# Substitutions in a minibinder against a Planctomycetota glutaredoxin family protein

The binder covered a strand and a neighboring helix near the C-terminus of its target, a glutaredoxin family protein from Planctomycetota. This surface mixed arginines with hydrophobic side chains and exposed backbone. Every structure and outcome here was computed, and none came from a binding measurement.

Target sequence: MKVILYTRQGCHLCEDAEKLLREHGATPDLIDIDADPALREQFNVCVPVVEIDGRIRFRGRVDPLLLRRLLHR

Starting binder, 75 residues: SSIFAKLSKKDKEKAINIIRKVVKESPIKLILSEVYWAVKSEFQKEFKLTGDEVYDVVKDILELYPIEGYDDFND

The predicted pose of the binder on its target:
Amino acid sequence: MKVILYTRQGCHLCEDAEKLLREHGATPDLIDIDADPALREQFNVCVPVVEIDGRIRFRGRVDPLLLRRLLHR
Amino acid sequence: SSIFAKLSKKDKEKAINIIRKVVKESPIKLILSEVYWAVKSEFQKEFKLTGDEVYDVVKDILELYPIEGYDDFND
Repeated sequence: MKVILYTRQGCHLCEDAEKLLREHGATPDLIDIDADPALREQFNVCVPVVEIDGRIRFRGRVDPLLLRRLLHR
Repeated sequence: SSIFAKLSKKDKEKAINIIRKVVKESPIKLILSEVYWAVKSEFQKEFKLTGDEVYDVVKDILELYPIEGYDDFND
């Protein structure tokens, strides 16, 4: 299972999303969208963005109930 | 057996129509979690469902019915 968290510095919602992912046993790869102009353009108003196995599952908000169901099949 | 399957015919039709409206009126293409959030409060009230049950109903509808404007890349 591959989990990517698109994030930016100073984003409290992104920090909350990372904590929630780790609490549910995920080890997300963090991608700072500001390090790449293409990512910044794509995700500037959408972070945090959670991608699981190549599919975007959450934008802006991570729901703990849905997260648990996605991670614990 | 699924929660959606256990709804009355009237409630099934109402749930489908609510989702169809939400997707149609959205200025962006929604993903499953966003459809769920958009209908959660109304589904809990109208059908007396828990959050888990709302998610199951939404997932079933999006899998079983063609909803104009919804990307079916989700399962």

At the start, binder Lys29, Ile31, Ser33 and Glu34 lay along the target strand, Arg55 to Arg59, which the binder's tail also reached. Binder Trp37 met target Arg61 and Asp63, while binder Tyr36, Asp52, Tyr55 and Asp56 covered Leu65, Leu66 and Arg69 of the target helix. Each step applied scripted substitutions to the baseline, meaning the best design so far.

## The loops and helix 2 beside the target strand

Step 1 was K29P, at a loop lysine whose backbone hydrogen-bonded to target Arg59. The variant ranked about the same and was not kept. It had no reliable pose, so the fate of that bond was unclear.

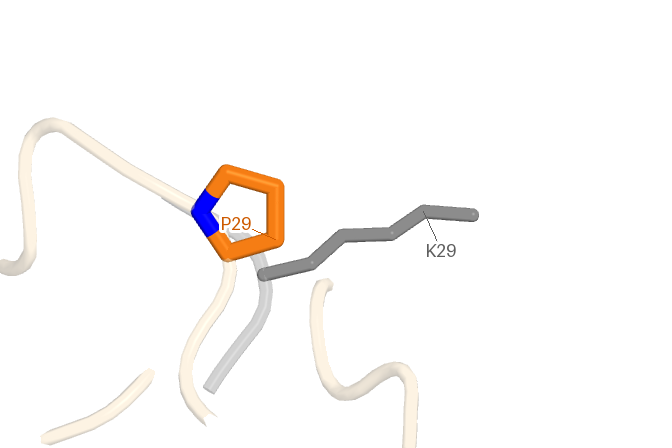
K29P is shown with the old side chain gray and the new one orange; target residues, blue in these close-ups, are too distant to appear here. The close-ups each come from a single predicted structure, whose polar contacts are dashed; the text counts only contacts that most of the models share.

Step 2, N74M, replaced a tail asparagine that hydrogen-bonded to target Arg57. It was predicted to be harmless, and the baseline stood. Methionine only grazed target Ile56, and binder Phe73 lost its backbone hydrogen bond to target Arg55, suggesting that these tail bonds contributed little at this stage.

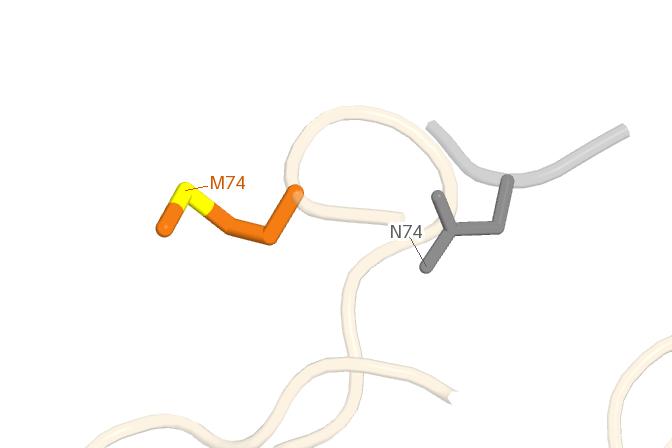
N74M is shown with the old binder laid onto the new pose and no target residue within range.

Step 3 combined E34D and D75F. In helix 2, Glu34 had formed a salt bridge with target Arg59, while the terminal Asp75 had brushed target Arg55. The pair ranked worse and was dropped. No dependable pose emerged. The shorter acid may have struggled to reach the arginine, but this step could not separate the two substitutions.

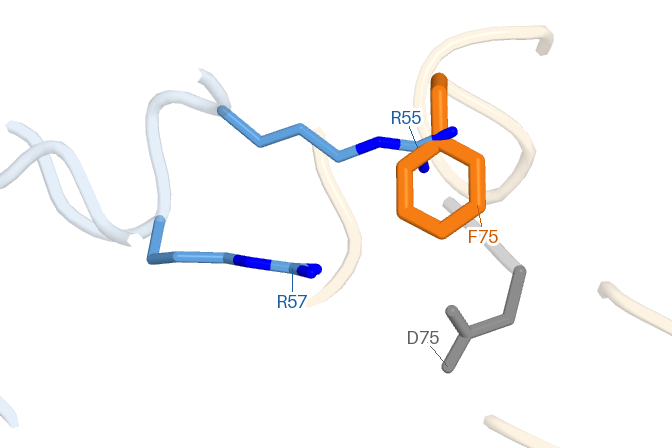
D75F is shown near target Arg55 and Arg57, with the variant laid onto the earlier design's pose.

## The binder helices around the target helix

Step 4 paired E46K in helix 2 with G51P in helix 3. Glu46 had made no lasting target contact, and Gly51 had just reached target Leu65. The result was a better predicted binder, and both substitutions entered the baseline. Lys46 likewise made no lasting contact and Pro51 kept the light touch, while binder Asn74 now rested against target Arg55. Proline may have stiffened the start of its helix, but neither substitution could be credited alone.

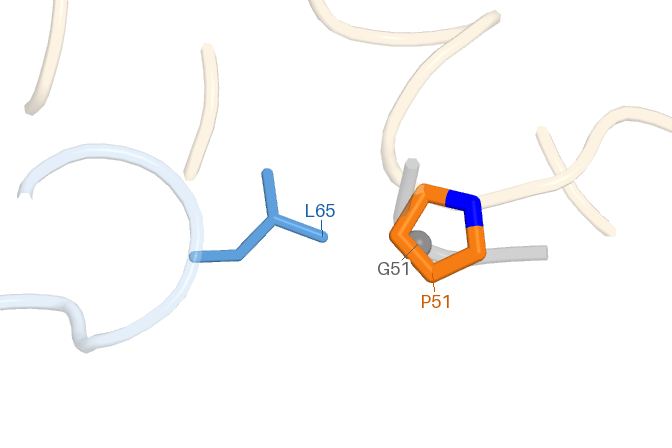
G51P is shown beside target Leu65.

In step 5, W37I replaced the helix 2 tryptophan that lay against target Arg61. This ranked worse, so tryptophan stayed. The variant could not be placed with confidence. Isoleucine probably made a poor substitute for a broad ring alongside arginine, and its branched shape is also less comfortable in a helix.

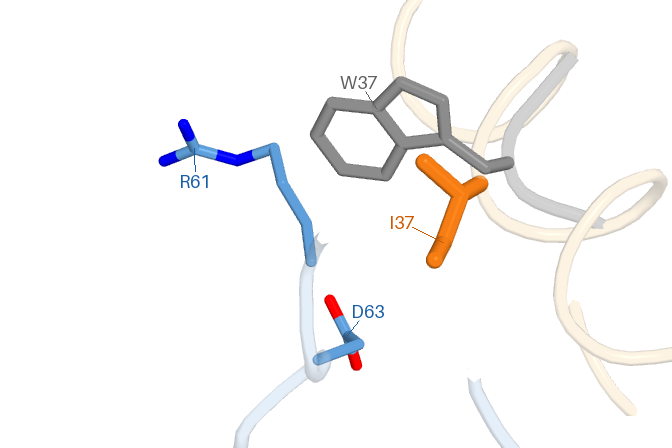
W37I is shown with target Arg61 and Asp63.

Step 6 made D52Y in helix 3, where aspartate had contacted target Leu65 and Arg69 and formed a salt bridge with the latter. It was predicted to be very harmful and was discarded. The pose was uncertain, but a bulky ring may not have fitted where the small acid sat.

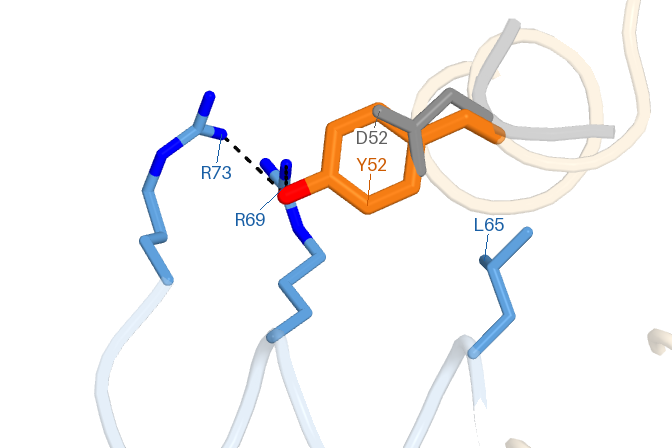
D52Y is shown with target Leu65, Arg69 and Arg73.

## The entrance to helix 2

Step 7, I31Y, changed a loop isoleucine nestled against target Ile56, Arg57, Phe58 and Arg59. The design ranked far worse and was set aside. No trustworthy pose was found. Tyrosine, longer and flatter, plausibly mismatched a surface that suited a compact hydrophobic group.

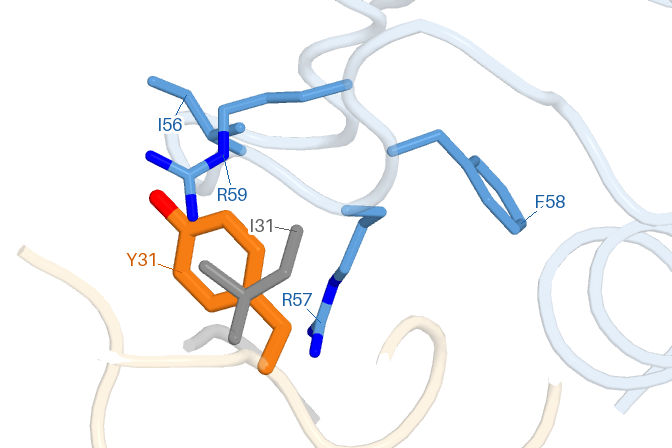
I31Y is shown with target Ile56, Arg57, Phe58 and Arg59.

Step 8 introduced S33Y in helix 2. Serine had hydrogen-bonded to the backbone of target Arg57 and leaned on target Phe58. This was a far poorer predicted binder, and serine remained. The new contacts could not be assigned reliably. A serine hydroxyl bonds at close range, so tyrosine probably both removed the bond and crowded the strand.

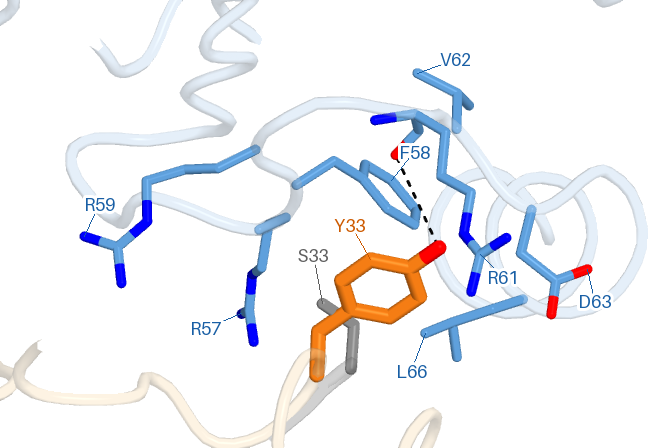
S33Y is shown among target residues including Arg57, Phe58 and Arg59.

Step 9 was L32F, at a helix 2 leucine with no consistent target contact. It ranked better and was carried forward. Phenylalanine lightly touched target Leu66, binder Tyr55 gained contact with target Leu65, and binder Asn74 lost its packing against target Arg55. With so little direct contact, the ring may have acted by adjusting how the binder's helices sat on the target.

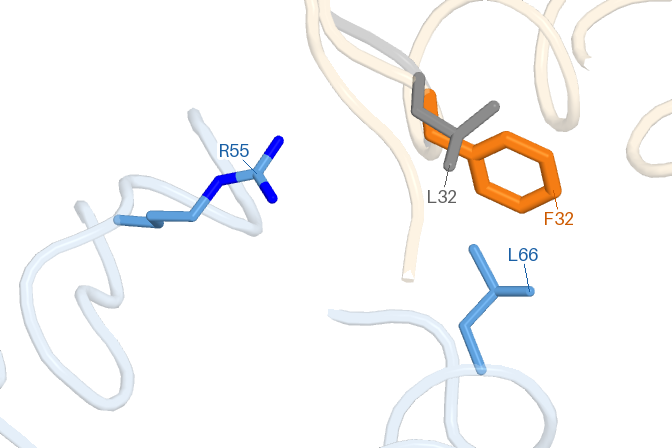
L32F is shown with target Arg55 and Leu66.

## The tail and the helical face

In step 10, D75Q replaced the terminal aspartate that skimmed target Arg55. The substitution was predicted to be helpful and joined the baseline. The backbone of Gln75 hydrogen-bonded to target Arg57. Binder Asn74 now packed against target Ile56, bonded to that residue's backbone, and used its own backbone to bond to target Arg57. Binder Asp72 lost a salt bridge with target Arg55, so the tail apparently gained more from lying along the strand than it gave up in charge pairing.

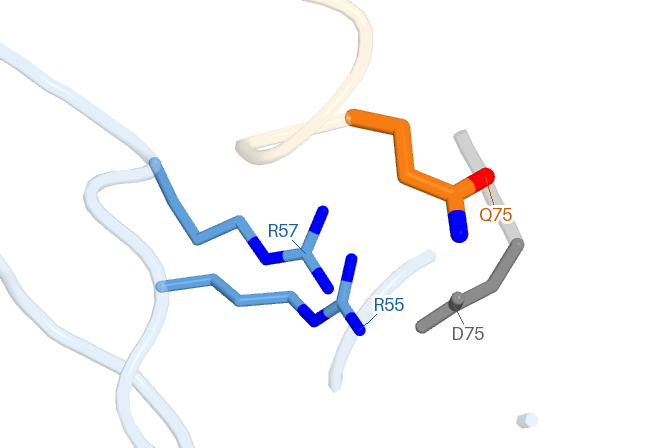
D75Q is shown with target Arg55 and Arg57, with the old binder laid onto the new pose.

Step 11 applied W37I to the updated baseline, in which tryptophan still rested on target Arg61. It ranked worse and was not retained. Ile37 and binder Tyr36 now contacted target Asp63, but binder Ile31 lost target Arg59, and binder Asn74 lost its packing and hydrogen bond with target Ile56. The smaller side chain may have let the binder shift, loosening its hold on the strand.

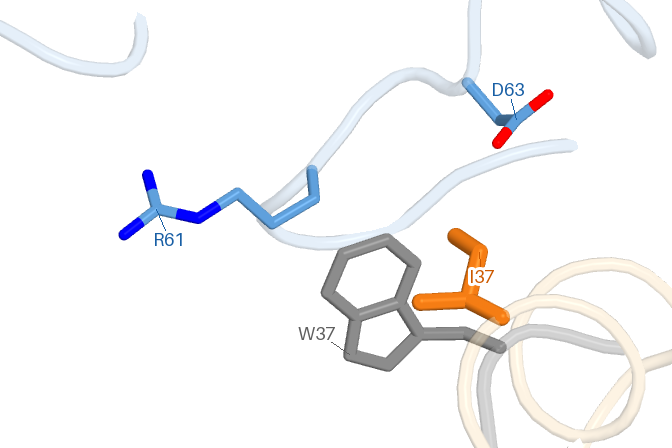
W37I is shown beside target Arg61 and Asp63.

Step 12, D52E, lengthened the helix 3 acid that touched target Leu65 and paired with target Arg69. The ranking was essentially unchanged, and aspartate stayed. Glutamate kept the leucine contact but not the salt bridge. That bridge therefore seemed dispensable here, making bulk or lost negative charge a likelier explanation for the D52Y result.

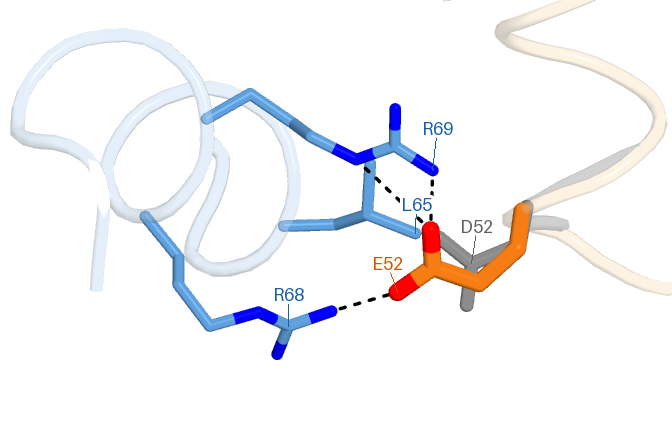
D52E is shown with target Leu65, Arg68 and Arg69.

Step 13 reversed a tail charge with D72K, where aspartate had only marginal contact with target Arg55. The variant was a better predicted binder and became the baseline. Lysine made no persistent target contact, so the contacts did not explain the gain.

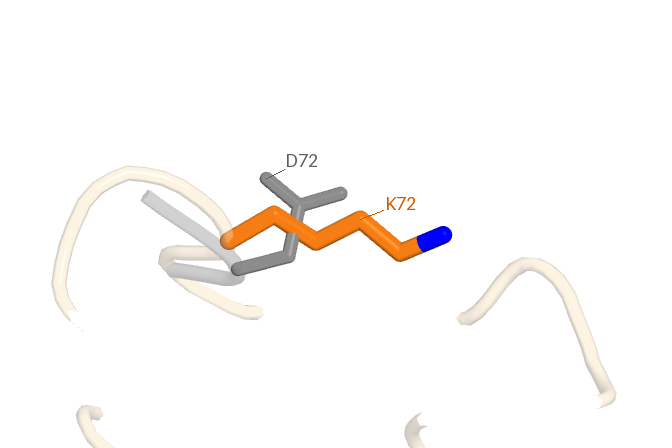
D72K is shown with no target residue near enough to draw.

## The side chains facing target Ile56 to Arg59

Step 14 made E34D alone, shortening the helix 2 glutamate that formed a salt bridge with target Arg59. It ranked far worse, and glutamate was kept. The variant had no credible pose. Since the charge was unchanged, the likely cause was lost reach, perhaps along with aspartate's weaker preference for helices. This substitution could also have accounted for the decline in step 3.

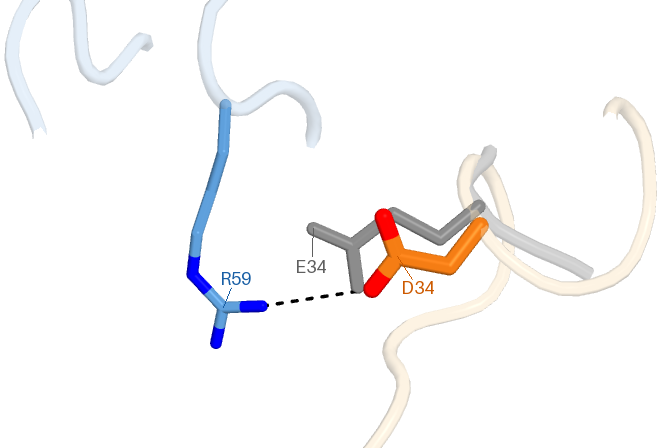
E34D is shown with target Arg59.

Step 15, I31D, put an acid in place of the loop isoleucine that spanned target Ile56 to Arg59. Predicted to be very harmful, it was rejected. Its placement was unresolved. Despite the nearby arginines, aspartate probably sacrificed hydrophobic packing and was costly to shield from water.

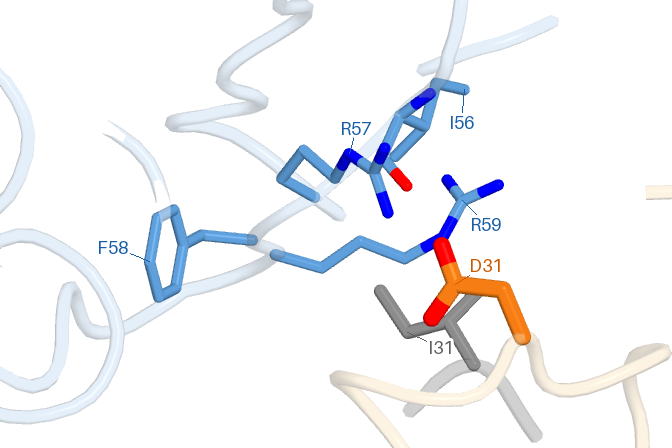
I31D is shown with target Ile56, Arg57, Phe58 and Arg59.

Step 16 tried I31M at the same isoleucine, packed along target Ile56 to Arg59. The design was a far poorer predicted binder and was not adopted. Methionine reached target Ile56, Arg57 and Arg59 but missed Phe58. Binder Asn74 also lost its packing against target Arg55 and Ile56 and its hydrogen bond to the latter's backbone. Together with tyrosine and aspartate, this suggested that the site needed isoleucine's branched shape as well as its hydrophobicity.

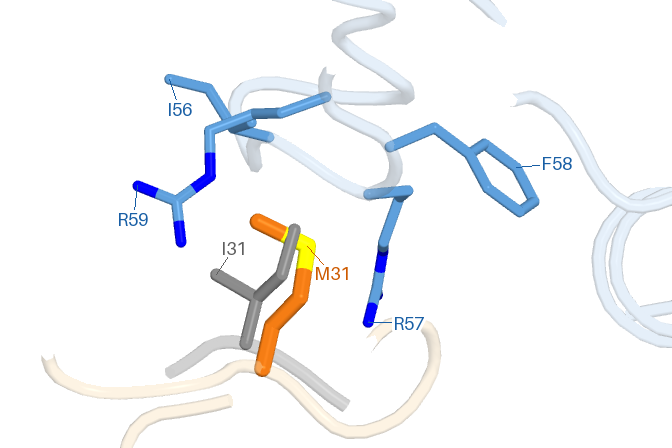
I31M is shown beside target Ile56, Arg57, Phe58 and Arg59.

## The whole interface

The best design came from step 13 and carried L32F, E46K, G51P, D72K and D75Q. It ranked far better than the start, with a confidently predicted interface.

Final binder: SSIFAKLSKKDKEKAINIIRKVVKESPIKLIFSEVYWAVKSEFQKKFKLTPDEVYDVVKDILELYPIEGYDKFNQ

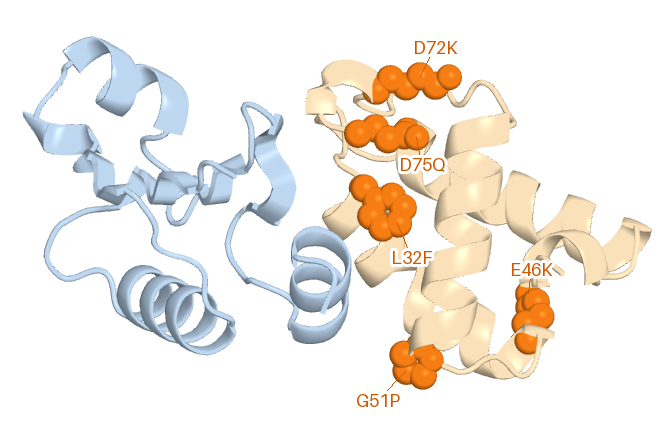
The final complex is shown with the target pale blue, the binder pale orange and the side chains that differ from the start as orange spheres.

Along the target strand, the predictions favored a close fit from the binder: a compact, branched Ile31, a small Ser33 bonding to the backbone of target Arg57, and a Glu34 long enough to reach target Arg59. They also favored a tail ending in neutral polar residues. In the final model, binder Asn74 hydrogen-bonded to target Ile56 and Arg57, and the backbone of binder Gln75 now bonded to target Arg55.

Over the target helix, the preferred design placed binder Tyr36 and Tyr55 against leucines and binder Asp52 and Asp56 against target Arg69. Of these, only position 52 was varied, and it tolerated either acid. Phenylalanine was preferred to leucine at binder position 32, and tryptophan to isoleucine at 37, although Trp37 was not among the final model's main contacts.

The predictions argued against tyrosine at binder positions 31, 33 or 52, aspartate or methionine at 31, and a shorter acid at 34. They also cautioned against assuming that an arginine-rich target wants acids everywhere, since replacing those at binder positions 72 and 75 improved the ranking. The favored substitutions all fell where the old residue had little or no target contact, leaving the closely fitted center intact.